A methionine sits midway along a strand of our target, with a proline-containing loop to one side and a patch of aromatic residues to the other. The target is an MD-2-related lipid-recognition domain-containing protein from Aedes albopictus.

Here is its sequence: MYELIIDSFDPEPNIDKDYLILYTVRVTRKQRNVYVISGSFEVTQNWGNQMQVLYTISAANKLGPPIMMGNSGFCDFYNSKNEVMQKVRENAKMPPDCPLAKGVYHIKDFELNEKMLPPMVPQGQYKAYVKMNSPDGKHVGAYTVQATVT

And here is our starting minibinder, 66 residues long: MKEKKLIVELEGKTYTFPIEKDDEVKDYEEYPIIVFIDGEQYYGKAIIKNGNYEWKRKDSYEEMLK

Structure prediction before any mutation:
């Protein structure tokens, strides 16, 4: 069993306020080797399945293709069996219903854990890049999470 | 510097993913890549052919690593 430690959360500054407002979201140290994400975001209009989620996960210091890649409608991603999304919904008390209703949602001490990656991932640093597009294909927002597998 | 693509064929559909970070990738090496498409996760391996990654599905995580 390995540990998965958050190193950083870095949202891109260009966010479409018609879909998303990101309030202060930060990584803090809860205890030795336990880092958490806390903050809030606002869904400024309902997010339906015509919105697109794209992501990649790559080893940070290794050349080559990503180890994981995703391309999905928002609702298919939101309601998937993906452990990360299930834990985020539980943490922020987001409803299971899609379209996701507009409103302000609060992330409270969110932790990564090893079940969010495939088994036997090599130790090292990883980058997850996540991007969301509007129904007409325009940029809404993106962020990078760096994490270390020990 | 050239943009490469991951080409995924599933049930008669073709999906293309851009790959931007690729400076030392060698032809005919196999790269395990897990893809998530339209709410479902798939295990597979990709090989570079003609400048793009051609991805083949595997039945399980263990088969992907073989």
């Amino acid at each position: 069993m390995y540990e998965l430690i958050i190193d950083s959360f870095d949202p891109e500054p260009n966010i479409d306020k018609d879909y998303l407002i990101l309030y202060t979201v930060r990584v803090t140290r809860k205890q030795r080797n336990v880092y958490v994400i806390s903050g809030s975001f606002e869904v400024t209009q309902n997010w339906g399945n015509q919105m697109q989620v794209l992501y990649t996960i790559s080893a940070a210091n290794k050349l080559g293709p990503p180890i994981m890649m995703g391309n999905s409608g928002f609702c298919d991603f939101y309601n998937s069996k993906n452990e990360v999304m299930q834990k985020v919904r539980e943490n922020a008390k987001m409803p299971p219903d899609c379209p996701l209703a507009k409103g302000v949602y609060h992330i409270k001490d969110f932790e990564l854990n090893e079940k969010m990656l495939p088994p036997m991932v090599p130790q090292g640093q990883y980058k997850a890049y996540v991007k969301m597009n509007s129904p007409d294909g325009k940029h809404v927002g993106a962020y990078t999470v760096q994490a270390t597998v020990t | 510097m050239k943009e490469k693509k991951l080409i995924v064929e599933l049930e008669g559909k073709t999906y293309t993913f851009p790959i931007e970070k690729d400076d030392e990738v060698k032809d005919y090496e196999e790269y395990p890549i897990i893809v998530f498409i339209d709410g479902e996760q798939y295990y597979g391996k990709a090989i570079i052919k003609n400048g793009n990654y051609e991805w083949k599905r595997k039945d399980s995580y263990e088969e992907m690593l073989k």

That methionine is M69, and the binder's L6, F17, I19 and I33 gather around it. The binder's third strand pairs with the target's strand, its I34 and F36 and the nearby D38 making backbone hydrogen bonds along target I67, M69 and N71. The binder's helix meets target P118 and P119.

All structures here are model-generated, and the effects on binding are predicted from them, not measured. Each mutant is built on the best design so far, which we call the template.

## Mutant 1

We begin with V to M at position 35, in the third strand, and Y to I at position 61, in the helix. V35 grazes target M69, while Y61 rests on target P118 and P119 and hydrogen-bonds to the P119 backbone. The ranking hardly moves. M35 now packs against M69, and I61 keeps only its packing with P119, so a gain may offset a loss.

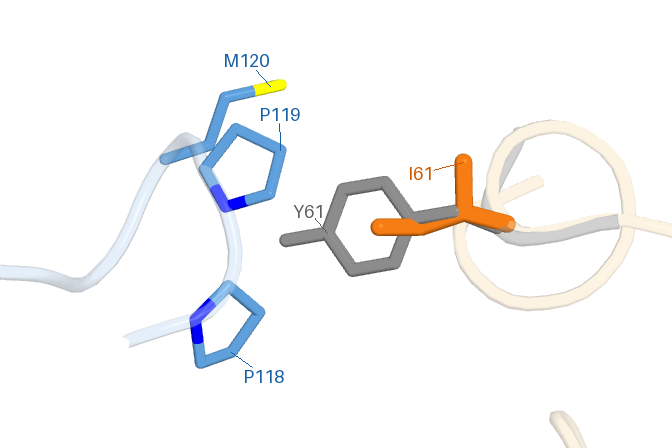
Y to I at position 61 beside target P118, P119 and M120, with the old side chain gray, the new one orange and the target blue. These views use one predicted model apiece and draw its polar contacts as dashes; only those that persist from model to model count as bonds in the text.

## Mutant 2

Next come V to H at position 25, I to T at position 37 and Y to W at position 53. V25 and I37 brush target G64 and N71 respectively, and Y53 lies against target P65. This mutant ranks lower. H25 has no steady contact, and W53 still meets P65. T37 bonds to the N71 backbone while binder D38 loses its bond there, which may unsettle the strand pairing.

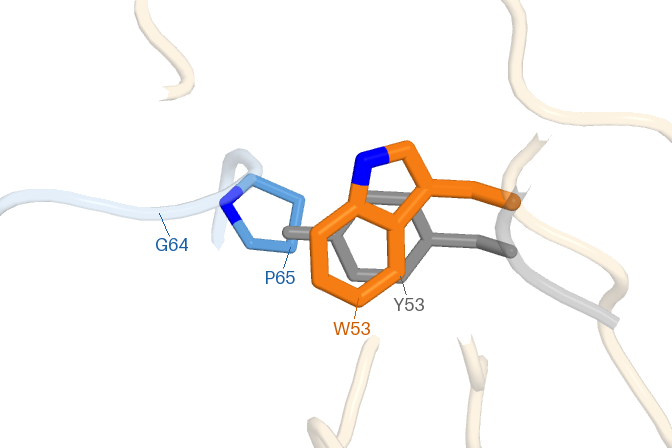
Y to W at position 53, near target G64 and P65.

## Mutant 3

Now take E to I at position 24, a loop residue with no lasting target contact. The modelled interface is about as good as before. The isoleucine only skims target L63, probably burying too little surface to matter.

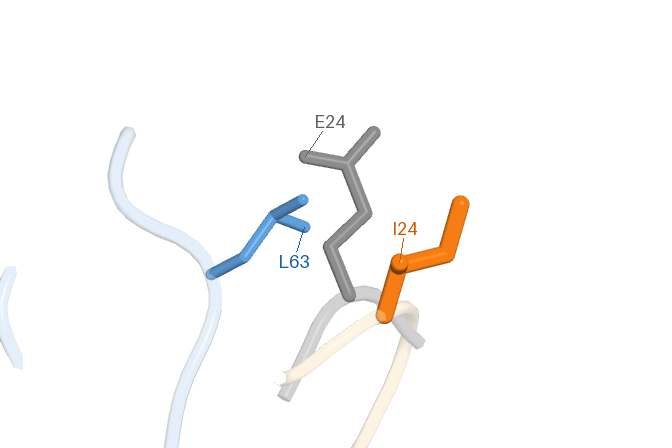
E to I at position 24, with target L63.

## Mutant 4

Here we have F to L at position 17, K to R at position 21 and Y to F at position 61. In the second strand, F17 covers target M69, G70 and N71, while K21 has no steady partner. Y61 sits on target P118 and P119. The result is a poorer predicted binder. L17 loses G70, and F61 lacks the hydroxyl that bonded to P119. Mutant 1 tolerates losing that bond, so suspicion leans toward position 17.

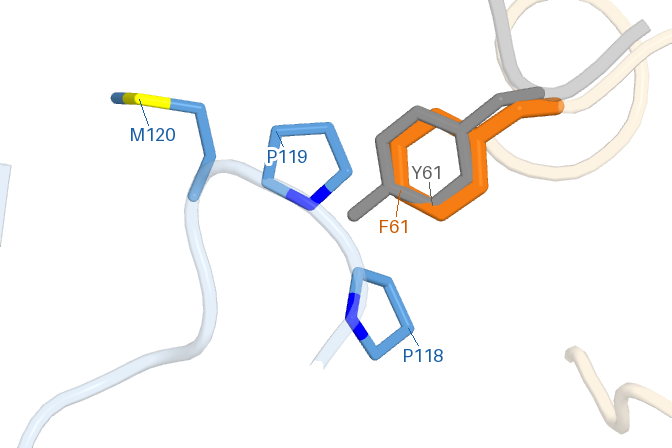
Y to F at position 61, beside target P118, P119 and M120.

## Mutant 5

Consider Y to P at position 53, in the fifth strand, where the tyrosine leans on target P65. The modelled interface deteriorates sharply. That contact disappears, and binder F36 trades target S72, F77 and S80 for M68. Proline lacks the amide hydrogen used in sheet pairing, so a distortion may spread across the binder.

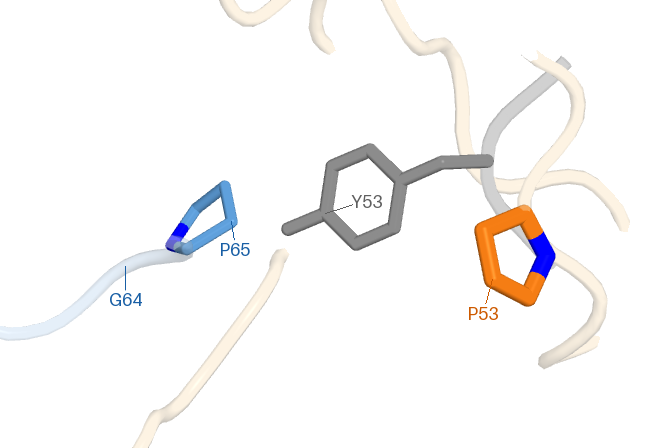
Y to P at position 53, near target G64 and P65.

## Mutant 6

This mutant pairs D to V at position 23 with Y to A at position 31. D23, in a loop, grazes target L63, and Y31, in the third strand, meets target P65. It ranks about level with the template. V23 packs against target G64, and A31 still reaches P65. Binder E24 gains a backbone bond to L63 as I33 leaves P65, plausibly an even trade.

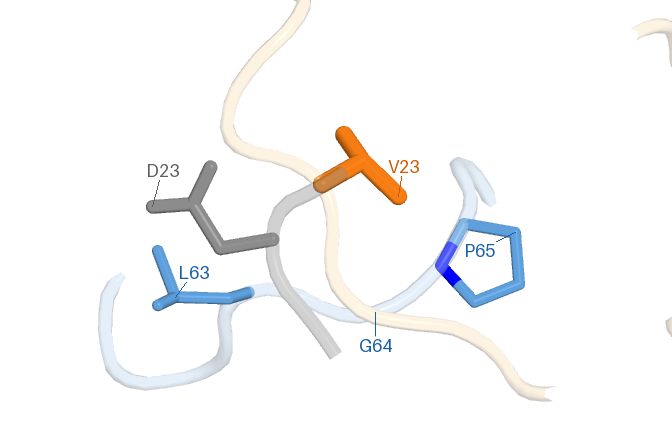
D to V at position 23 near target L63, G64 and P65, with the old binder laid onto the new pose.

## Mutant 7

We turn to Y to F at position 31 and Q to D at position 41. Y31 rests on target P65, and Q41, in the fourth strand, lightly touches target M68. We get a better predicted binder, and it replaces the starting design as the template. F31 stays on P65, while D41 just reaches target Y55. A less polar ring may suit the proline, but the contacts change little, and we cannot credit either mutation alone.

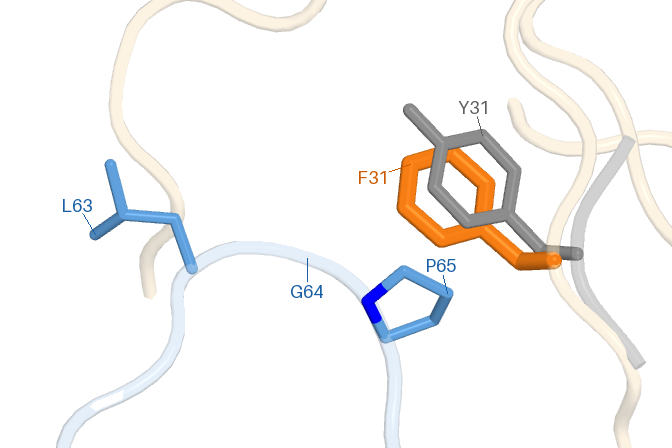
Y to F at position 31, beside target L63, G64 and P65.

## Mutant 8

The mutations are Y to W at position 15, F to E at position 31 and F to A at position 36. Y15 skims target N71, F31 meets target P65, and F36 nestles among target Y55, G70, S72, F77 and S80. This one ranks far lower. E31 forms a salt bridge with target K62, W15 has no steady contact, and A36 keeps its backbone bonds but packs only against Y55. Emptying that pocket is a likely cause, though not an isolated one.

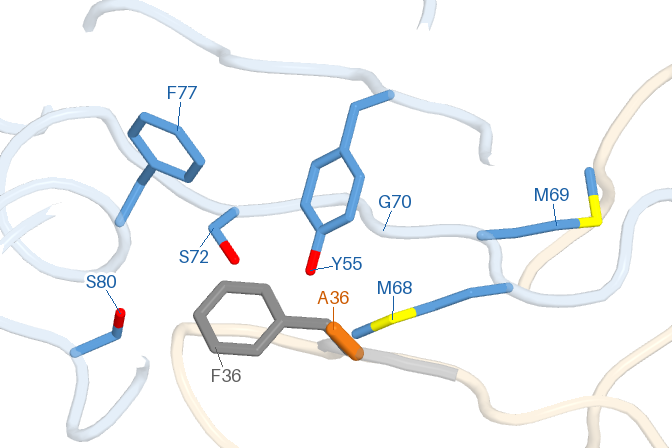
F to A at position 36, among target residues including Y55, S72, F77 and S80.

## Mutant 9

What about R to Y at position 57, a fifth-strand residue with no stable target contact? The ranking is essentially unchanged, and the template keeps its arginine. The tyrosine finds no partner on the target either.

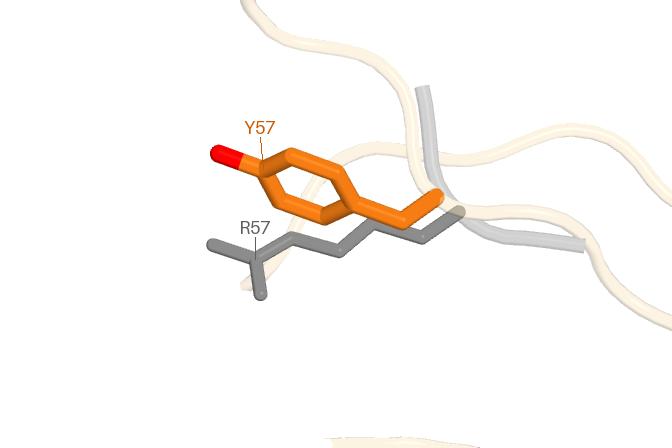
R to Y at position 57, with no target residue close enough to draw.

## Mutant 10

Now we combine F to V at position 36 with I to V at position 37. F36 fills the pocket by target Y55 and F77, and I37 brushes target N71. The modelled interface deteriorates. V37 touches the target only lightly, and V36 retains the strand pairing but packs against Y55 alone. Valine suits a strand, yet seems too short for this pocket.

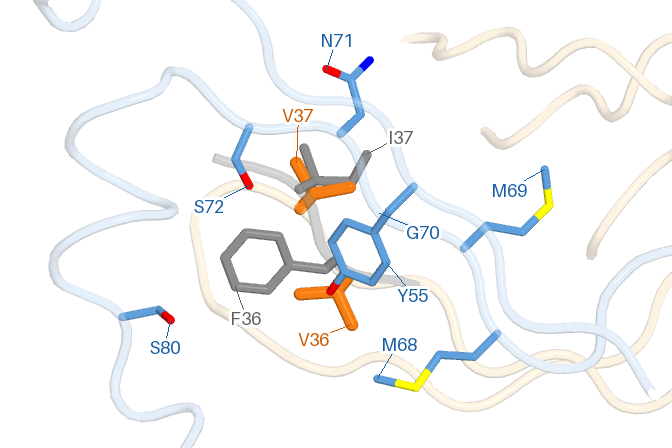
F to V at position 36 and I to V at position 37, near target Y55, M69, N71 and S72.

## Mutant 11

Take F to I at position 17, G to P at position 39 and Y to M at position 53. F17 spans target M69 through N71, the backbone of loop residue G39 bonds to target S72, and Y53 meets target P65. This is a far poorer predicted binder. It has no reliable modelled placement, so we cannot read new contacts. Proline may forbid a turn that glycine allows, though any of the mutations could contribute.

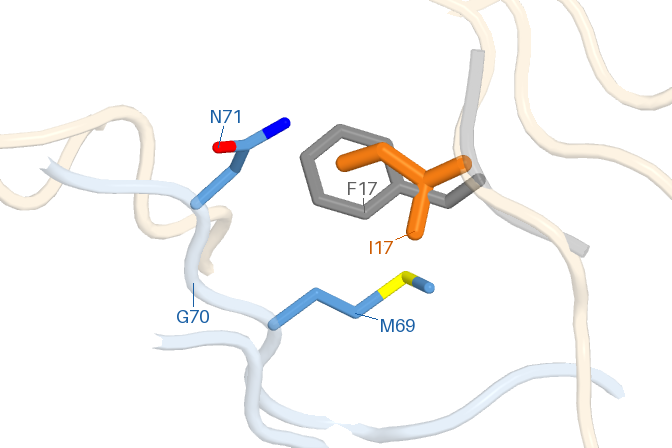
F to I at position 17 near target M69, G70 and N71, with the mutant laid onto the template's pose.

## Mutant 12

Next are I to L at position 19 and F to L at position 36. I19, in the second strand, bridges target P65 and M69, while F36 occupies its pocket. The mutant ranks much lower. L19 loses P65, as do binder I33 and Y53, and L36 packs only against target Y55. Side-chain shape apparently matters even when hydrophobicity is preserved.

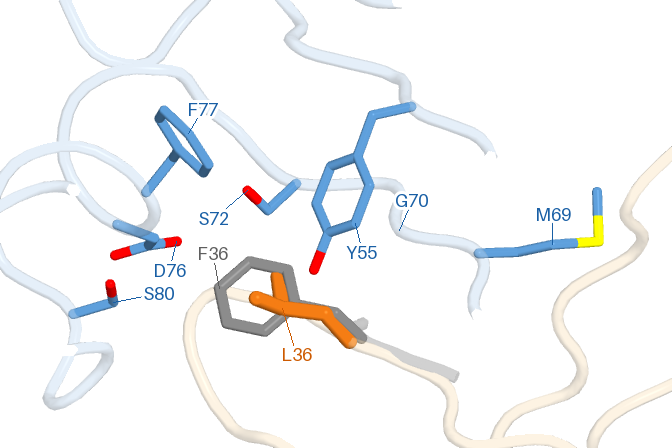
F to L at position 36, among target residues including Y55, G70, F77 and S80.

## Mutant 13

We move to W to F at position 55 of the binder, a fifth-strand site without steady target contact. The modelled interface improves, and this becomes the template. F55 makes no steady contact either, but binder K21 now bonds to the backbone of target K62 and G64, and binder D23 to that of G64. Binder L6 and I33 lose some packing. The effect looks indirect, perhaps because a smaller ring lets the binder settle differently.

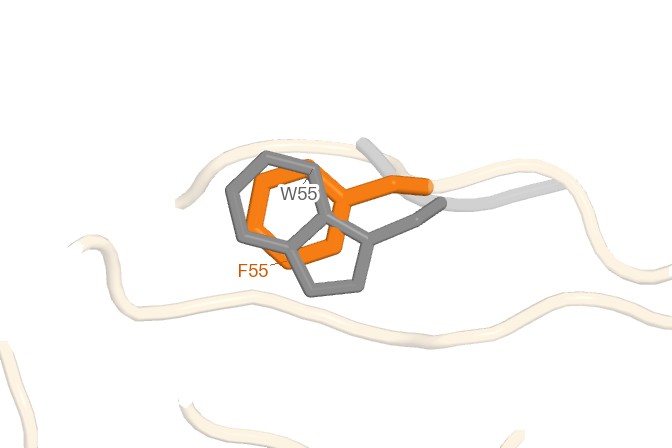
W to F at position 55, with no target residue within drawing range.

## Mutant 14

In the binder's helix we make L to E at position 65, where the leucine grazes target M120. Out comes a poorer predicted binder. E65 has no lasting contact, and binder K21 loses its bonds to the target loop. A charged side chain is probably a less suitable neighbor for methionine.

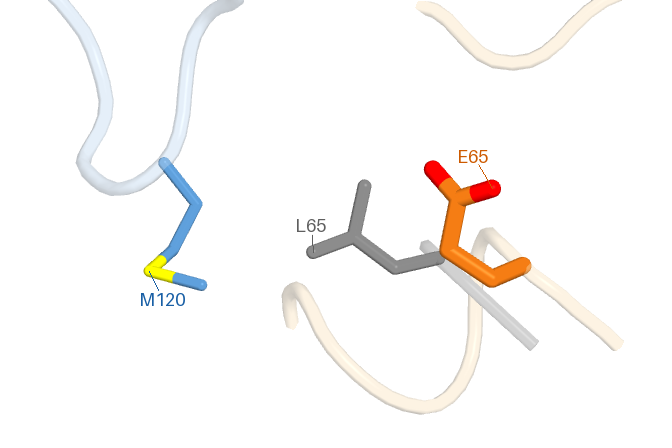
L to E at position 65, with target M120.

## Mutant 15

This time we have E to T at position 3, P to Y at position 18 and R to Y at position 57. All lie in strands, and only P18 touches the target, faintly, at M69. The mutant ranks higher, and the template takes all three.

Y18 still only skims M69. Elsewhere, binder Y28 gains target G64 and P65, and binder F31 gains target P66. The K21 bonds vanish, so they appear dispensable. Since Y57 alone changes little in mutant 9, the other mutations may matter more, perhaps by relieving a strand of its proline.

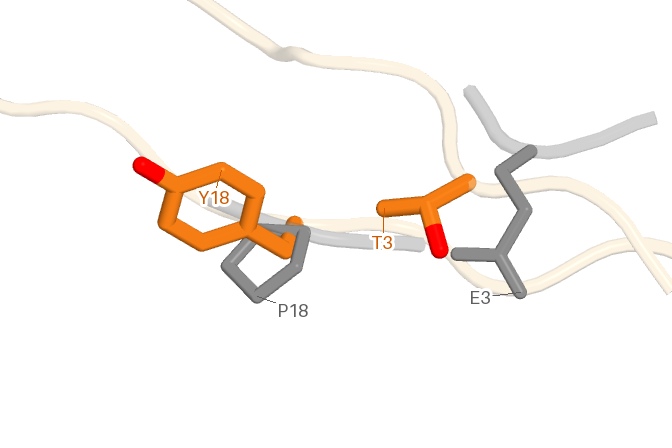
P to Y at position 18 and E to T at position 3, with no target residue near enough to show.

## Mutant 16

Consider V to A at position 25 with P to F at position 32. V25, in a loop, brushes target L63, and P32, in the third strand, brushes target P66. Here the modelled interface deteriorates. A25 loses its contact, and F32 gains nothing for its bulk. These small changes explain little, though this proline may help shape the binder.

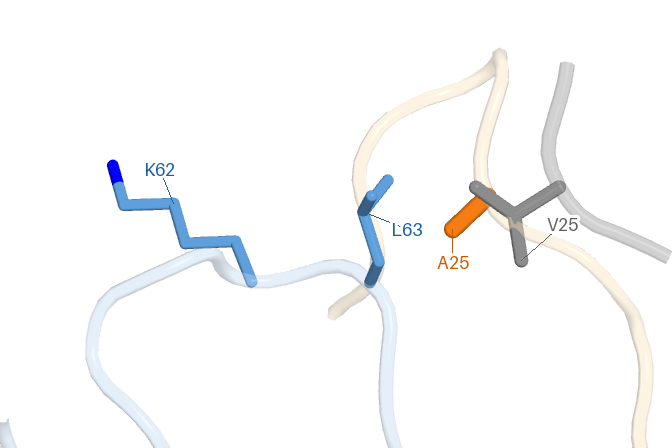
V to A at position 25, near target K62 and L63.

## Mutant 17

Now come F to Y at position 17, F to Y at position 36 and I to V at position 37. F17 covers target M69 through N71, F36 sits in its pocket, and I37 grazes N71. The design ranks far lower. Those contacts all persist, and Y36 even adds a hydrogen bond to the backbone of target D76, so the contacts do not explain the drop. One possibility is the cost of stripping water from the new hydroxyls.

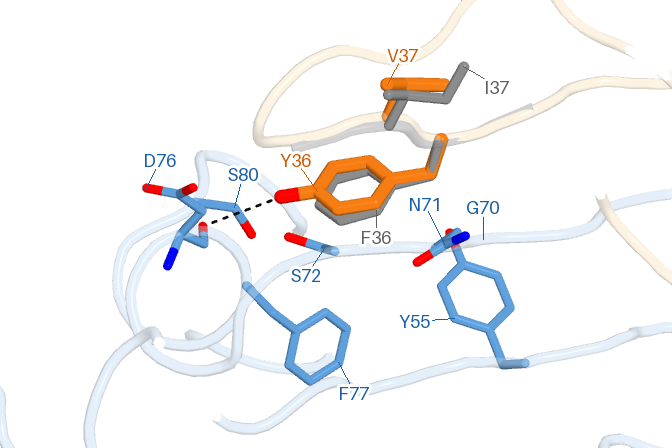
F to Y at position 36 and I to V at position 37, near target Y55, N71, D76 and F77.

## Mutant 18

We make F to M at position 31, where the ring lies across target P65 and P66. The ranking stays about the same, and the template stands. M31 keeps only P66, which suggests that a flexible nonpolar chain is enough here.

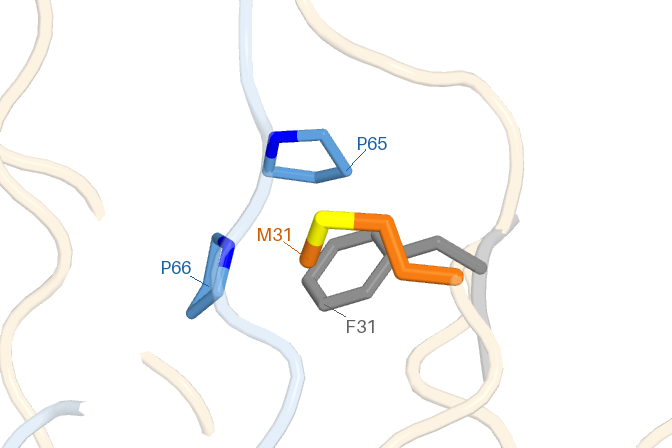
F to M at position 31, beside target P65 and P66.

## What this target wants

The best design overall is mutant 15, a far better predicted binder than the start. It carries F31 and D41 from mutant 7, F55 from mutant 13, and its own T3, Y18 and Y57.

Its sequence is: MKTKKLIVELEGKTYTFYIEKDDEVKDYEEFPIIVFIDGEDYYGKAIIKNGNYEFKYKDSYEEMLK

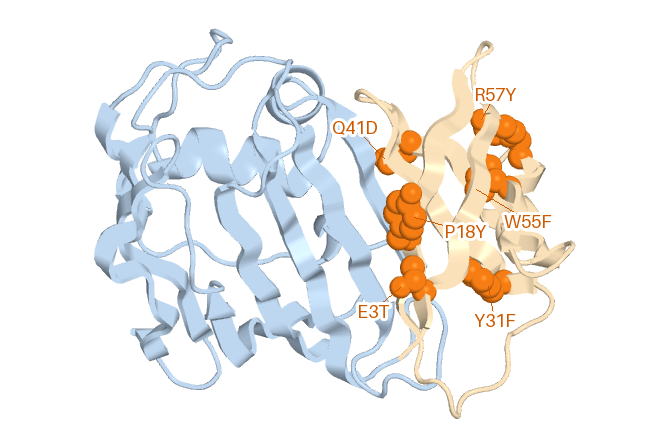
The final complex, with the target pale blue, the binder pale orange and the side chains that differ from the start as orange spheres.

The predictions favor a binder that pairs its backbone at positions 34, 36 and 38 with target I67, M69 and N71. They favor phenylalanine at position 36, reaching target Y55 and F77, and a nonpolar cover of F17, I19 and I33 over target M69. Every mutant replacing F17 or F36 ranks lower, although each carries other mutations too.

Around that center, the favored binder lays Y28 and F31 against the target's proline loop, and Y61 against target P118 and P119, with some freedom of side chain at positions 31 and 61. It keeps leucine over glutamate at position 65 and, away from direct contact, prefers phenylalanine to tryptophan at position 55.

The predictions argue against proline at binder position 53 and, less certainly, at position 39. They also discourage shrinking the side chains at positions 17 and 36 or adding hydroxyls to them, even when a new hydrogen bond is on offer.